Tuning a nanobody against an oxidized purine nucleoside triphosphate hydrolase

The starting design is a nanobody that sits on its target, oxidized purine nucleoside triphosphate hydrolase from the Parcubacteria group, through all three of its binding loops, CDR1, CDR2 and CDR3. Nothing here has been measured: structures and outcomes alike are computed predictions.

Target: MTKENEKKYKFQYTVNICYIINEKGEVLLQQKARGFGKGNWNGPGGKVEPDETIEDSVRREIKEETDLELGKIKKIAELEFVFMDQNNINNYCYVFICKDFRGKERNTGEGKLKWFKKEEIPYEEMWDDDKYWLNDALNGKFIKKRFCFEKNKVKNIINL

Starting design: QVQLVESGGGLVQAGGSLRLSCAVSGRWSRLAAFGWFRQAPGKEREFVAGIIMDDGPTYVADSAKGRFTISRDNAKNSVYLQMDSLKPEDTALYYCAAAEGHRFFGFVYPDAYDYWGQGTQVTVSS

Modelled complex:
Amino acid sequence: MTKENEKKYKFQYTVNICYIINEKGEVLLQQKARGFGKGNWNGPGGKVEPDETIEDSVRREIKEETDLELGKIKKIAELEFVFMDQNNINNYCYVFICKDFRGKERNTGEGKLKWFKKEEIPYEEMWDDDKYWLNDALNGKFIKKRFCFEKNKVKNIINL
Amino acid sequence: QVQLVESGGGLVQAGGSLRLSCAVSGRWSRLAAFGWFRQAPGKEREFVAGIIMDDGPTYVADSAKGRFTISRDNAKNSVYLQMDSLKPEDTALYYCAAAEGHRFFGFVYPDAYDYWGQGTQVTVSS
């Protein structure tokens, strides 16, 4: 057994992602408009702010980014993103699914929104980790993993 | 929306000091990190100093270690770069940059930052 599974990392901040599923079973993704990963599709979400619960953060981020109001949400993953590159920032990610929402999605300046059939999720235009976990998570398998990145590619995956 | 406005640049003698300010309008609490970058004519934009907002750790480029200090004032929604012992090679256009908390962030890379100011000129004379 390697020592990597027991290694503890410092996470500089906490983020969330919420995958919203409509009645057709399609997943709402957002194409990042600026910053690191510009052009990639991802679930809407962002940084958990000080004095904010994780669930409150999810609802706030989704309202800000899509104008949707969420009902019941369910946690489907907890992910550790660890970077081997110099001066990168490790983060801890809470991932949710929501099938119970109200309103009509609207682009709010955070990025372009689009509904995708699950089989048409554009993994080649997403972060390199998503292809290793997202499909399983969307199909009901709770995911708890560490992804170790180098130059934006997954170099190691640890089950936690 | 987040907007960044730098101030405090100018002309200073070698060995002198300047304090740059970056005033933020918009949602301060959503920002995960700030960076100061600089660009001299004909050169690429380079990282100078950075700060992570929640934990408060700071990073300073090797060329500025011991001379520059980055700090923040949450009450004034401002980030500062204190520059001491200035050298002619510090002459550049200085930019403040801010990043929201997405699941990935490369602290020293310009393309990691979501918002940029217009820059403030620092000129260090011999």

Residues are numbered sequentially along each chain, not by an antibody scheme. In CDR1, Arg27, Ser29 and Arg30 face the target's acidic Glu49, Glu64 and Glu110. In CDR2, Ile52 rests against target Gln12 and Ile89. In CDR3, Arg103 pairs with target Asp129 and Asp130, Phe104 lies among aromatic side chains, and Phe105 and Phe107 run along the target's Asn87 to Ile89 loop. Each trial changes the binder and is compared with the current lead, initially this design.

What does Ala32→Glu + Gly101→Met do?

Prediction: Binding is predicted to diminish sharply. In the lead, Ala32 rests on target Tyr13 and Gly101 grazes target Tyr13, Val15, Gly46 and Lys47. The variant has no reliable pose, so its contacts cannot be read. Larger side chains may not fit here, but either change could be responsible.

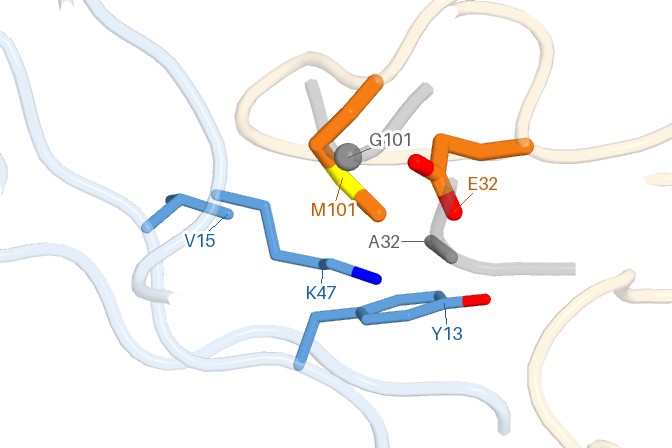
Ala32→Glu + Gly101→Met near target Tyr13, Val15 and Lys47, with old side chains gray, new ones orange and target residues blue. In every panel, a dashed line is a polar contact in that particular model; the discussion ignores those that don't recur across predictions.

How does Gly106→Pro fare?

Prediction: Predicted affinity is higher. Gly106 only brushes target Asn87 and Asn88, whereas proline lies against target Phe36, and neighboring Phe105 gains a backbone hydrogen bond to target Asn88. The ring probably steadies CDR3 in a useful shape, outweighing the salt bridge lost between binder Asp114 and target Lys32. Pro106 is carried forward.

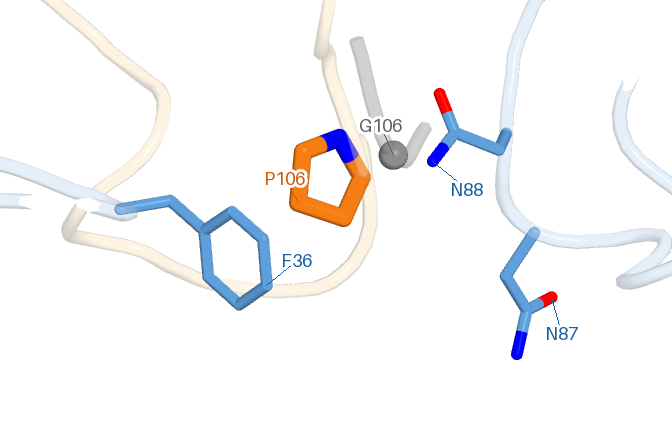
Gly106→Pro with target Phe36, Asn87 and Asn88.

What follows from Arg27→Asn?

Prediction: The modelled interaction gets weaker. Arg27 forms a salt bridge with target Glu64, though it also sits near the like-charged target Arg60. Short, neutral asparagine keeps no lasting contact, suggesting that the attraction is worth more than the repulsion costs.

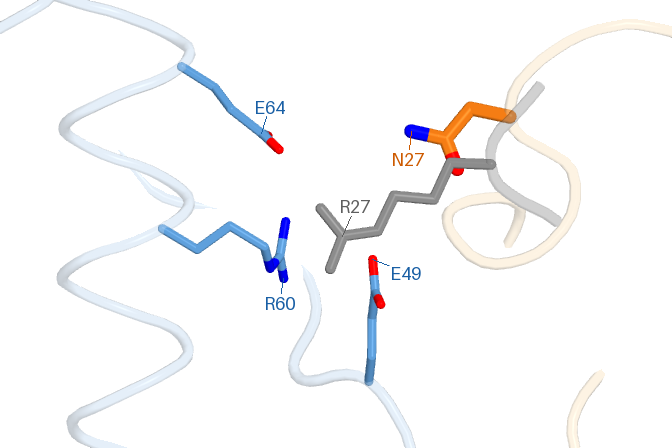
Arg27→Asn with target Glu49, Arg60 and Glu64.

What is the effect of Phe104→Leu + Val108→His?

Prediction: The pair is predicted to be harmless, with no clear gain, and the lead stays. Leucine keeps phenylalanine's contacts with target Phe36, Phe83, Trp127 and Phe149 and also reaches Asn152. Histidine hydrogen-bonds to target Asn87, which valine simply leans on. The pocket around position 104 seems to accept a nonaromatic hydrophobic side chain, although the changes could offset each other.

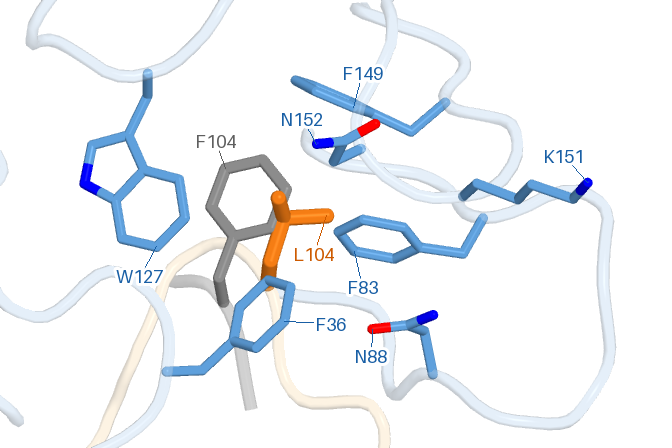
Phe104→Leu with target Phe36, Phe83, Trp127, Phe149 and Asn152.

What happens with Glu100→Arg + Val108→Asp?

Prediction: This variant is predicted to bind better. Glu100 sits near the like-charged target Glu110, while arginine forms salt bridges with that residue and target Glu65. Asp108 stays against target Asn87 and adds a hydrogen bond to it. Turning repulsion into attraction is a plausible cause, but this trial cannot divide the credit. Both changes enter the lead.

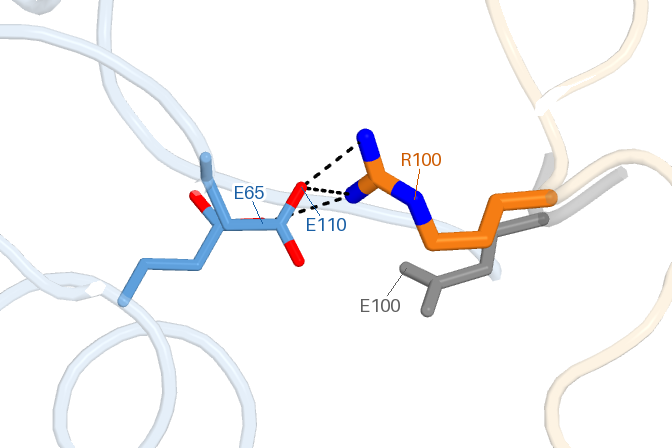
Glu100→Arg with target Glu65 and Glu110.

How does Arg30→Ser affect the design?

Prediction: Predicted affinity is about the same, and the lead keeps Arg30. Its salt bridge with target Glu110 gives way to a faint contact between serine and target Glu49. The bridge may be dispensable because binder Arg100 also pairs with Glu110.

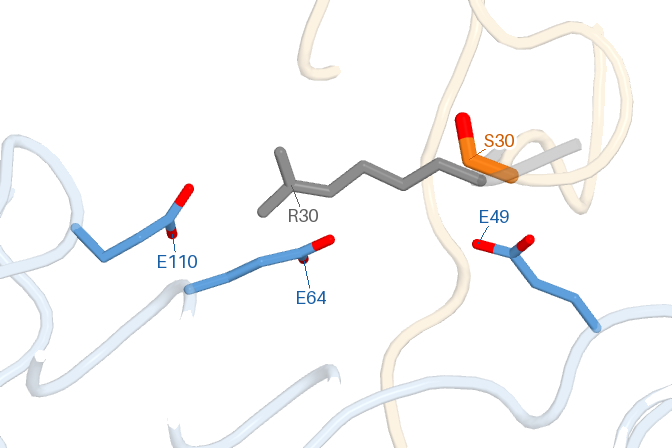
Arg30→Ser with target Glu49, Glu64 and Glu110.

What comes of Leu31→Asn + Asp111→Glu?

Prediction: The modelled interaction gets much weaker. Leu31 hardly meets target Lys47, whereas Asn31 makes a backbone hydrogen bond to it and lies against it and target Glu49. Glu111 keeps aspartate's backbone bond to target Phe36 but loses the close fit against Gly35 and Phe36. Binder Ala32 also leaves target Tyr13 and Lys47. New contacts evidently need not repay a disturbed fit, though neither change can be blamed alone.

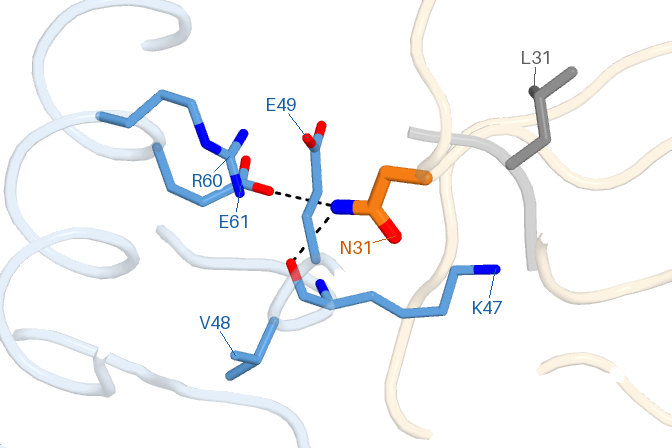
Leu31→Asn with target Lys47, Val48 and Glu49.

What does Phe107→Ile bring?

Prediction: It is predicted to be harmful. Isoleucine retains the backbone hydrogen bond and contact with target Asn87, but misses target Ile89, which phenylalanine covers. The shorter, branched side chain apparently cannot span the same surface as the ring.

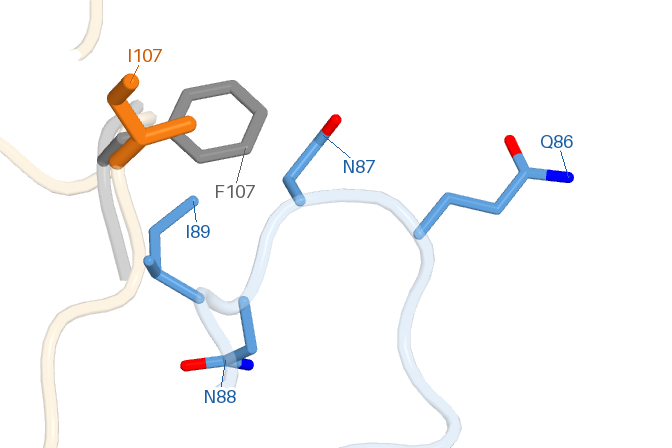
Phe107→Ile with target Gln86, Asn87, Asn88 and Ile89.

Where does Arg100→Asn leave the design?

Prediction: Predicted affinity is lower. Arginine's salt bridges with target Glu65 and Glu110 disappear, and asparagine finds no stable partner. Because Asp108 is still present, this supports a contribution from Arg100 itself: merely avoiding a negative charge appears less useful than supplying a positive one.

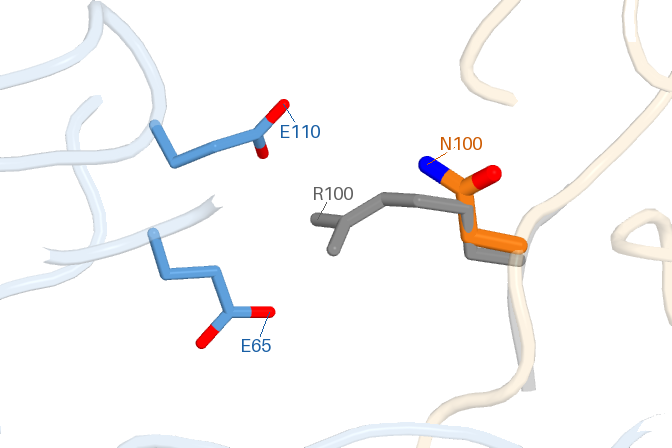
Arg100→Asn with target Glu65 and Glu110.

How does Ile52→Tyr + Asp114→Gln turn out?

Prediction: The design is predicted to bind far worse. Tyrosine touches target Ile89 as isoleucine does, and glutamine loses aspartate's marginal contact with target Lys32. Meanwhile binder Tyr59 and Phe107 come away from Ile89, and Pro57 from target Gln12. The bulkier tyrosine may displace its neighbors, but its effect is not separated from that of Gln114.

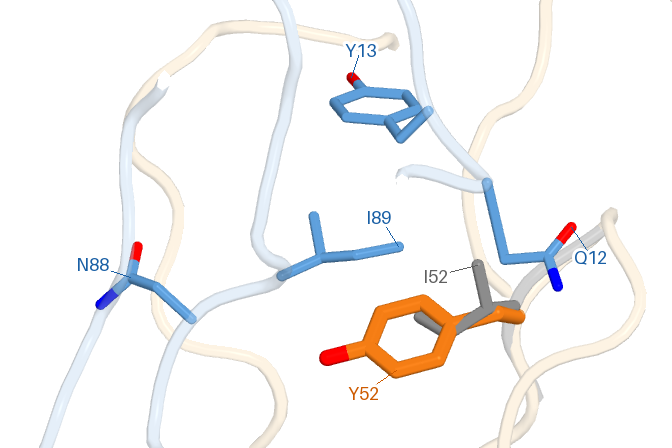
Ile52→Tyr with target Gln12, Tyr13, Asn88 and Ile89.

What is the result of Arg27→Phe?

Prediction: Binding is predicted to diminish. In the current lead, Arg27 pairs with target Glu49 and Glu64, while phenylalanine settles against nothing. With both a small polar and a large aromatic replacement faring worse, positive charge is probably what this position supplies.

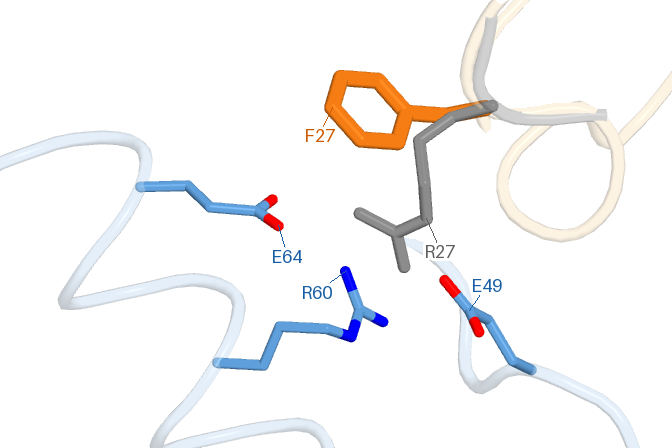
Arg27→Phe with target Glu49, Arg60 and Glu64.

What does Gly56→Lys do?

Prediction: The change is predicted to be harmful. Glycine skims target Gln12, and lysine makes no persistent contact. Binder Asp55 gains a salt bridge with target Lys10, but Pro57 loses its seat on Gln12. This part of CDR2 may need glycine's backbone freedom.

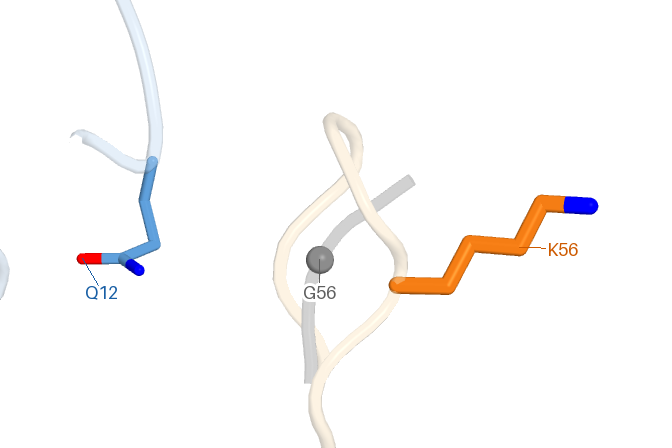
Gly56→Lys with target Gln12.

How does the design respond to Trp28→Thr?

Prediction: The change is predicted to boost binding. Neither residue holds a contact with the target, so direct interactions do not explain it. Elsewhere, Ser29 gains a backbone hydrogen bond to target Lys47 and Pro106 meets target Asn88, while Asp54 and Asp108 let go of target Lys47 and Asn87, respectively. CDR1 may settle differently without the large ring. Thr28 joins the lead.

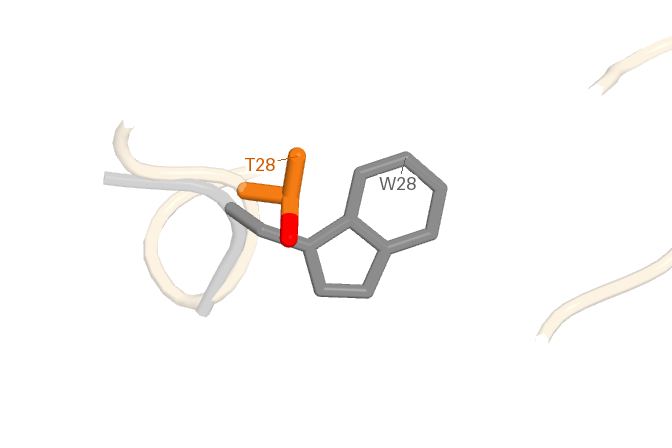
Trp28→Thr, with no target residue close enough to be drawn.

What happens with Ser29→Leu?

Prediction: Predicted affinity is much lower. Serine hydrogen-bonds to target Glu49 and, through the backbone, to target Lys47. Leucine loses these bonds and only grazes target Glu64, while binder Arg30 loses its salt bridge there. A larger, greasy side chain seems poorly suited to this charged surface.

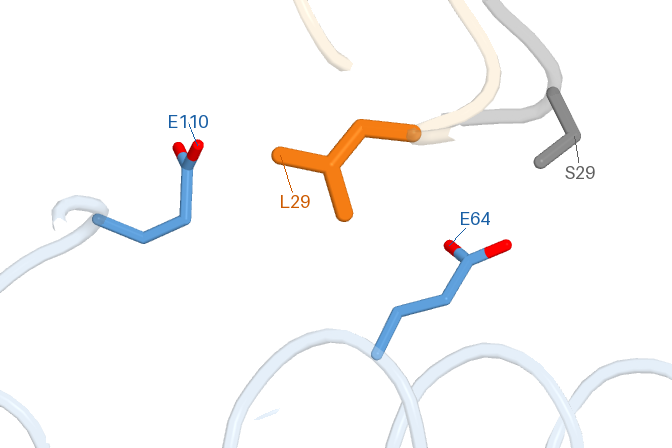
Ser29→Leu with target Glu64 and Glu110, the old binder laid onto the new pose.

What follows from His102→Gly + Phe104→Gly?

Prediction: Together they are predicted to be very harmful. Gly102 keeps histidine's backbone hydrogen bond to target Tyr13 and adds one to target Asn91. Gly104 retains only glancing contacts where phenylalanine fills the space among target Phe36, Phe83, Trp127 and Phe149. Binder Arg27 also loses its salt bridges. Emptying a pocket that leucine can fill is a likely cause, though losing histidine or loosening the loop may contribute.

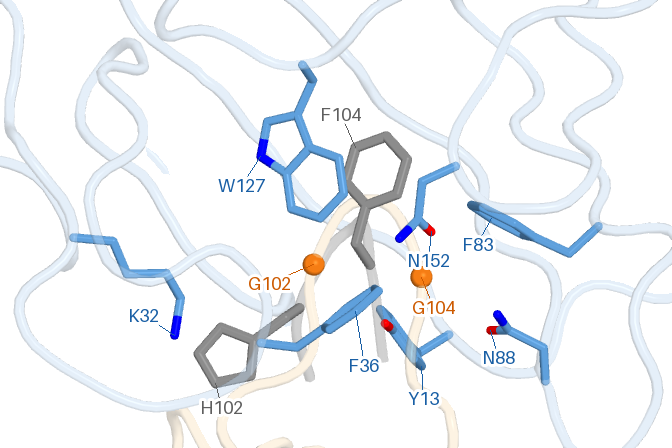
His102→Gly + Phe104→Gly with target Tyr13, Lys32, Phe36, Phe83 and Trp127.

How does Pro106→Ile fare?

Prediction: The modelled interaction gets far weaker. Isoleucine touches target Phe36 and Asn88 just as proline does, but Phe105 loses its backbone hydrogen bond to Asn88. That bond is also absent with glycine at 106, which suggests that proline's value lies in shaping the backbone more than in offering hydrophobic surface.

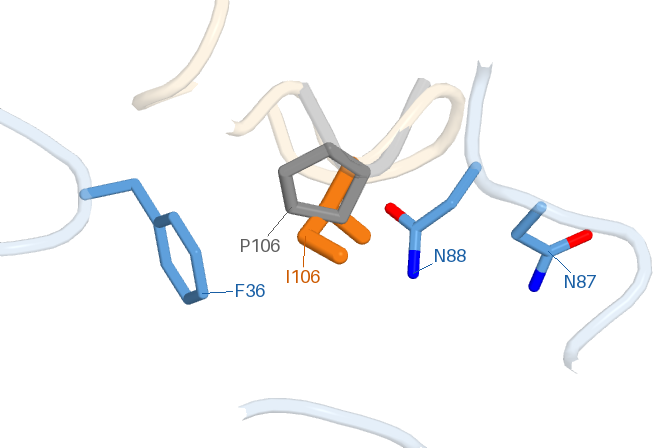
Pro106→Ile with target Phe36, Asn87 and Asn88.

What is the effect of His102→Ile + Ala112→Thr?

Prediction: This variant is predicted to bind much worse. Isoleucine loses histidine's backbone hydrogen bond to target Tyr13 and sits loosely near target Tyr13, Val15, Asn42, Gly45 and Asn91. Thr112, like alanine, only brushes the target around Phe36. Binder Arg103 also leaves target Ile17. A branched residue at 102 may unsettle CDR3, but Thr112 cannot be ruled out.

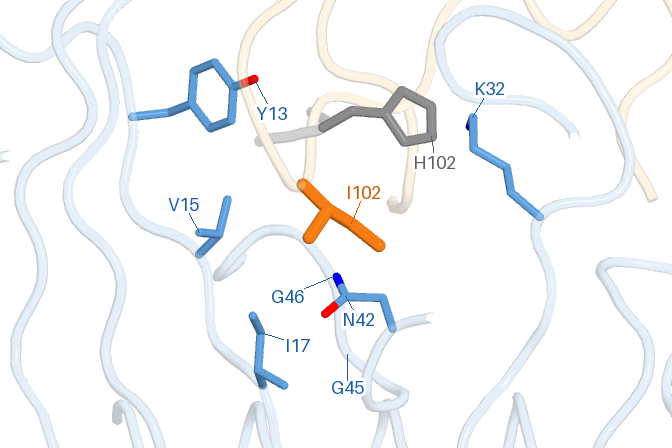
His102→Ile with target Tyr13, Val15, Asn42 and Gly45.

What comes of Asp55→Thr?

Prediction: Predicted binding is essentially unchanged, and the lead keeps Asp55. Neither side chain engages the target consistently. Binder Asp54 regains its salt bridge with target Lys47, while Ser29 loses its backbone bond to that residue and a few other contacts lapse, with no clear net effect.

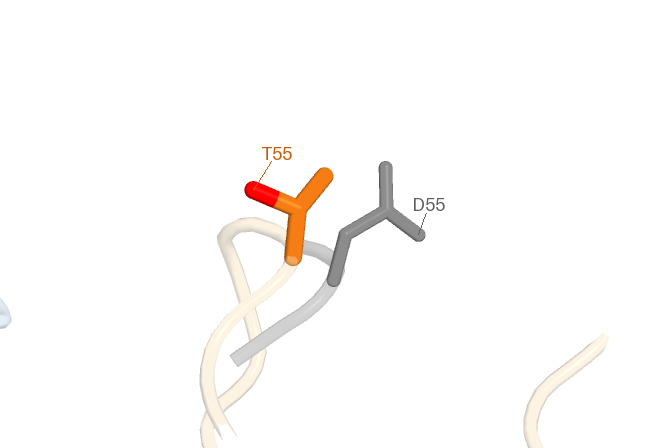
Asp55→Thr, with no target residue close enough to be drawn.

The best design overall carries Trp28→Thr + Glu100→Arg + Gly106→Pro + Val108→Asp. It is predicted to bind far better than the starting design, and its interface is modelled with confidence.

Final design: QVQLVESGGGLVQAGGSLRLSCAVSGRTSRLAAFGWFRQAPGKEREFVAGIIMDDGPTYVADSAKGRFTISRDNAKNSVYLQMDSLKPEDTALYYCAAARGHRFFPFDYPDAYDYWGQGTQVTVSS

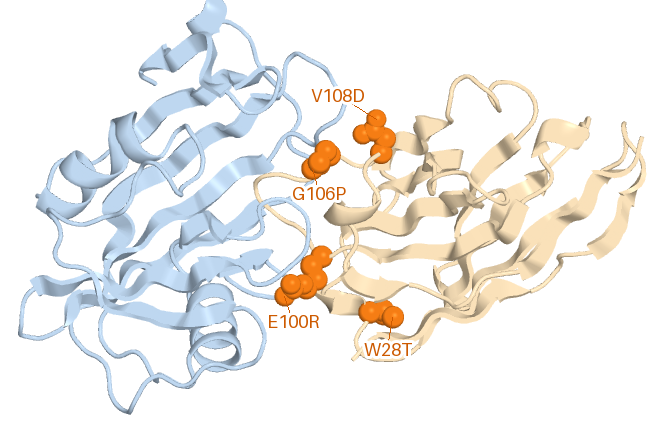
The whole final complex, with the target pale blue, the binder pale orange and side chains that differ from the start as orange spheres.

For this target, the predictions favor a well-shaped CDR3 with hydrophobic side chains in the right places. Position 104 suits phenylalanine, and apparently leucine, in the target's aromatic pocket. Proline at 106 supports backbone bonding to target Asn88, and phenylalanine at 107 reaches target Ile89. Arg103 pairs with target Asp129 and Asp130, although no trial tests its replacement.

Along the target's acidic surface, the predictions favor arginine at binder positions 27 and 100 and a small hydrogen-bonding serine at 29. Threonine is preferred to tryptophan at 28, for unclear reasons. Positions 30 and 55 tolerate the replacements tried, and Asp108 has no demonstrated benefit of its own.

The changes to avoid are removing the charge at 27 or 100, or placing leucine at 29, lysine at 56, or isoleucine at 106 or 107. Evidence from paired changes is less certain, but it cautions against enlarging 32, 52 or 101, emptying the pocket at 104, and disturbing His102 or the fit of Asp111 against target Phe36.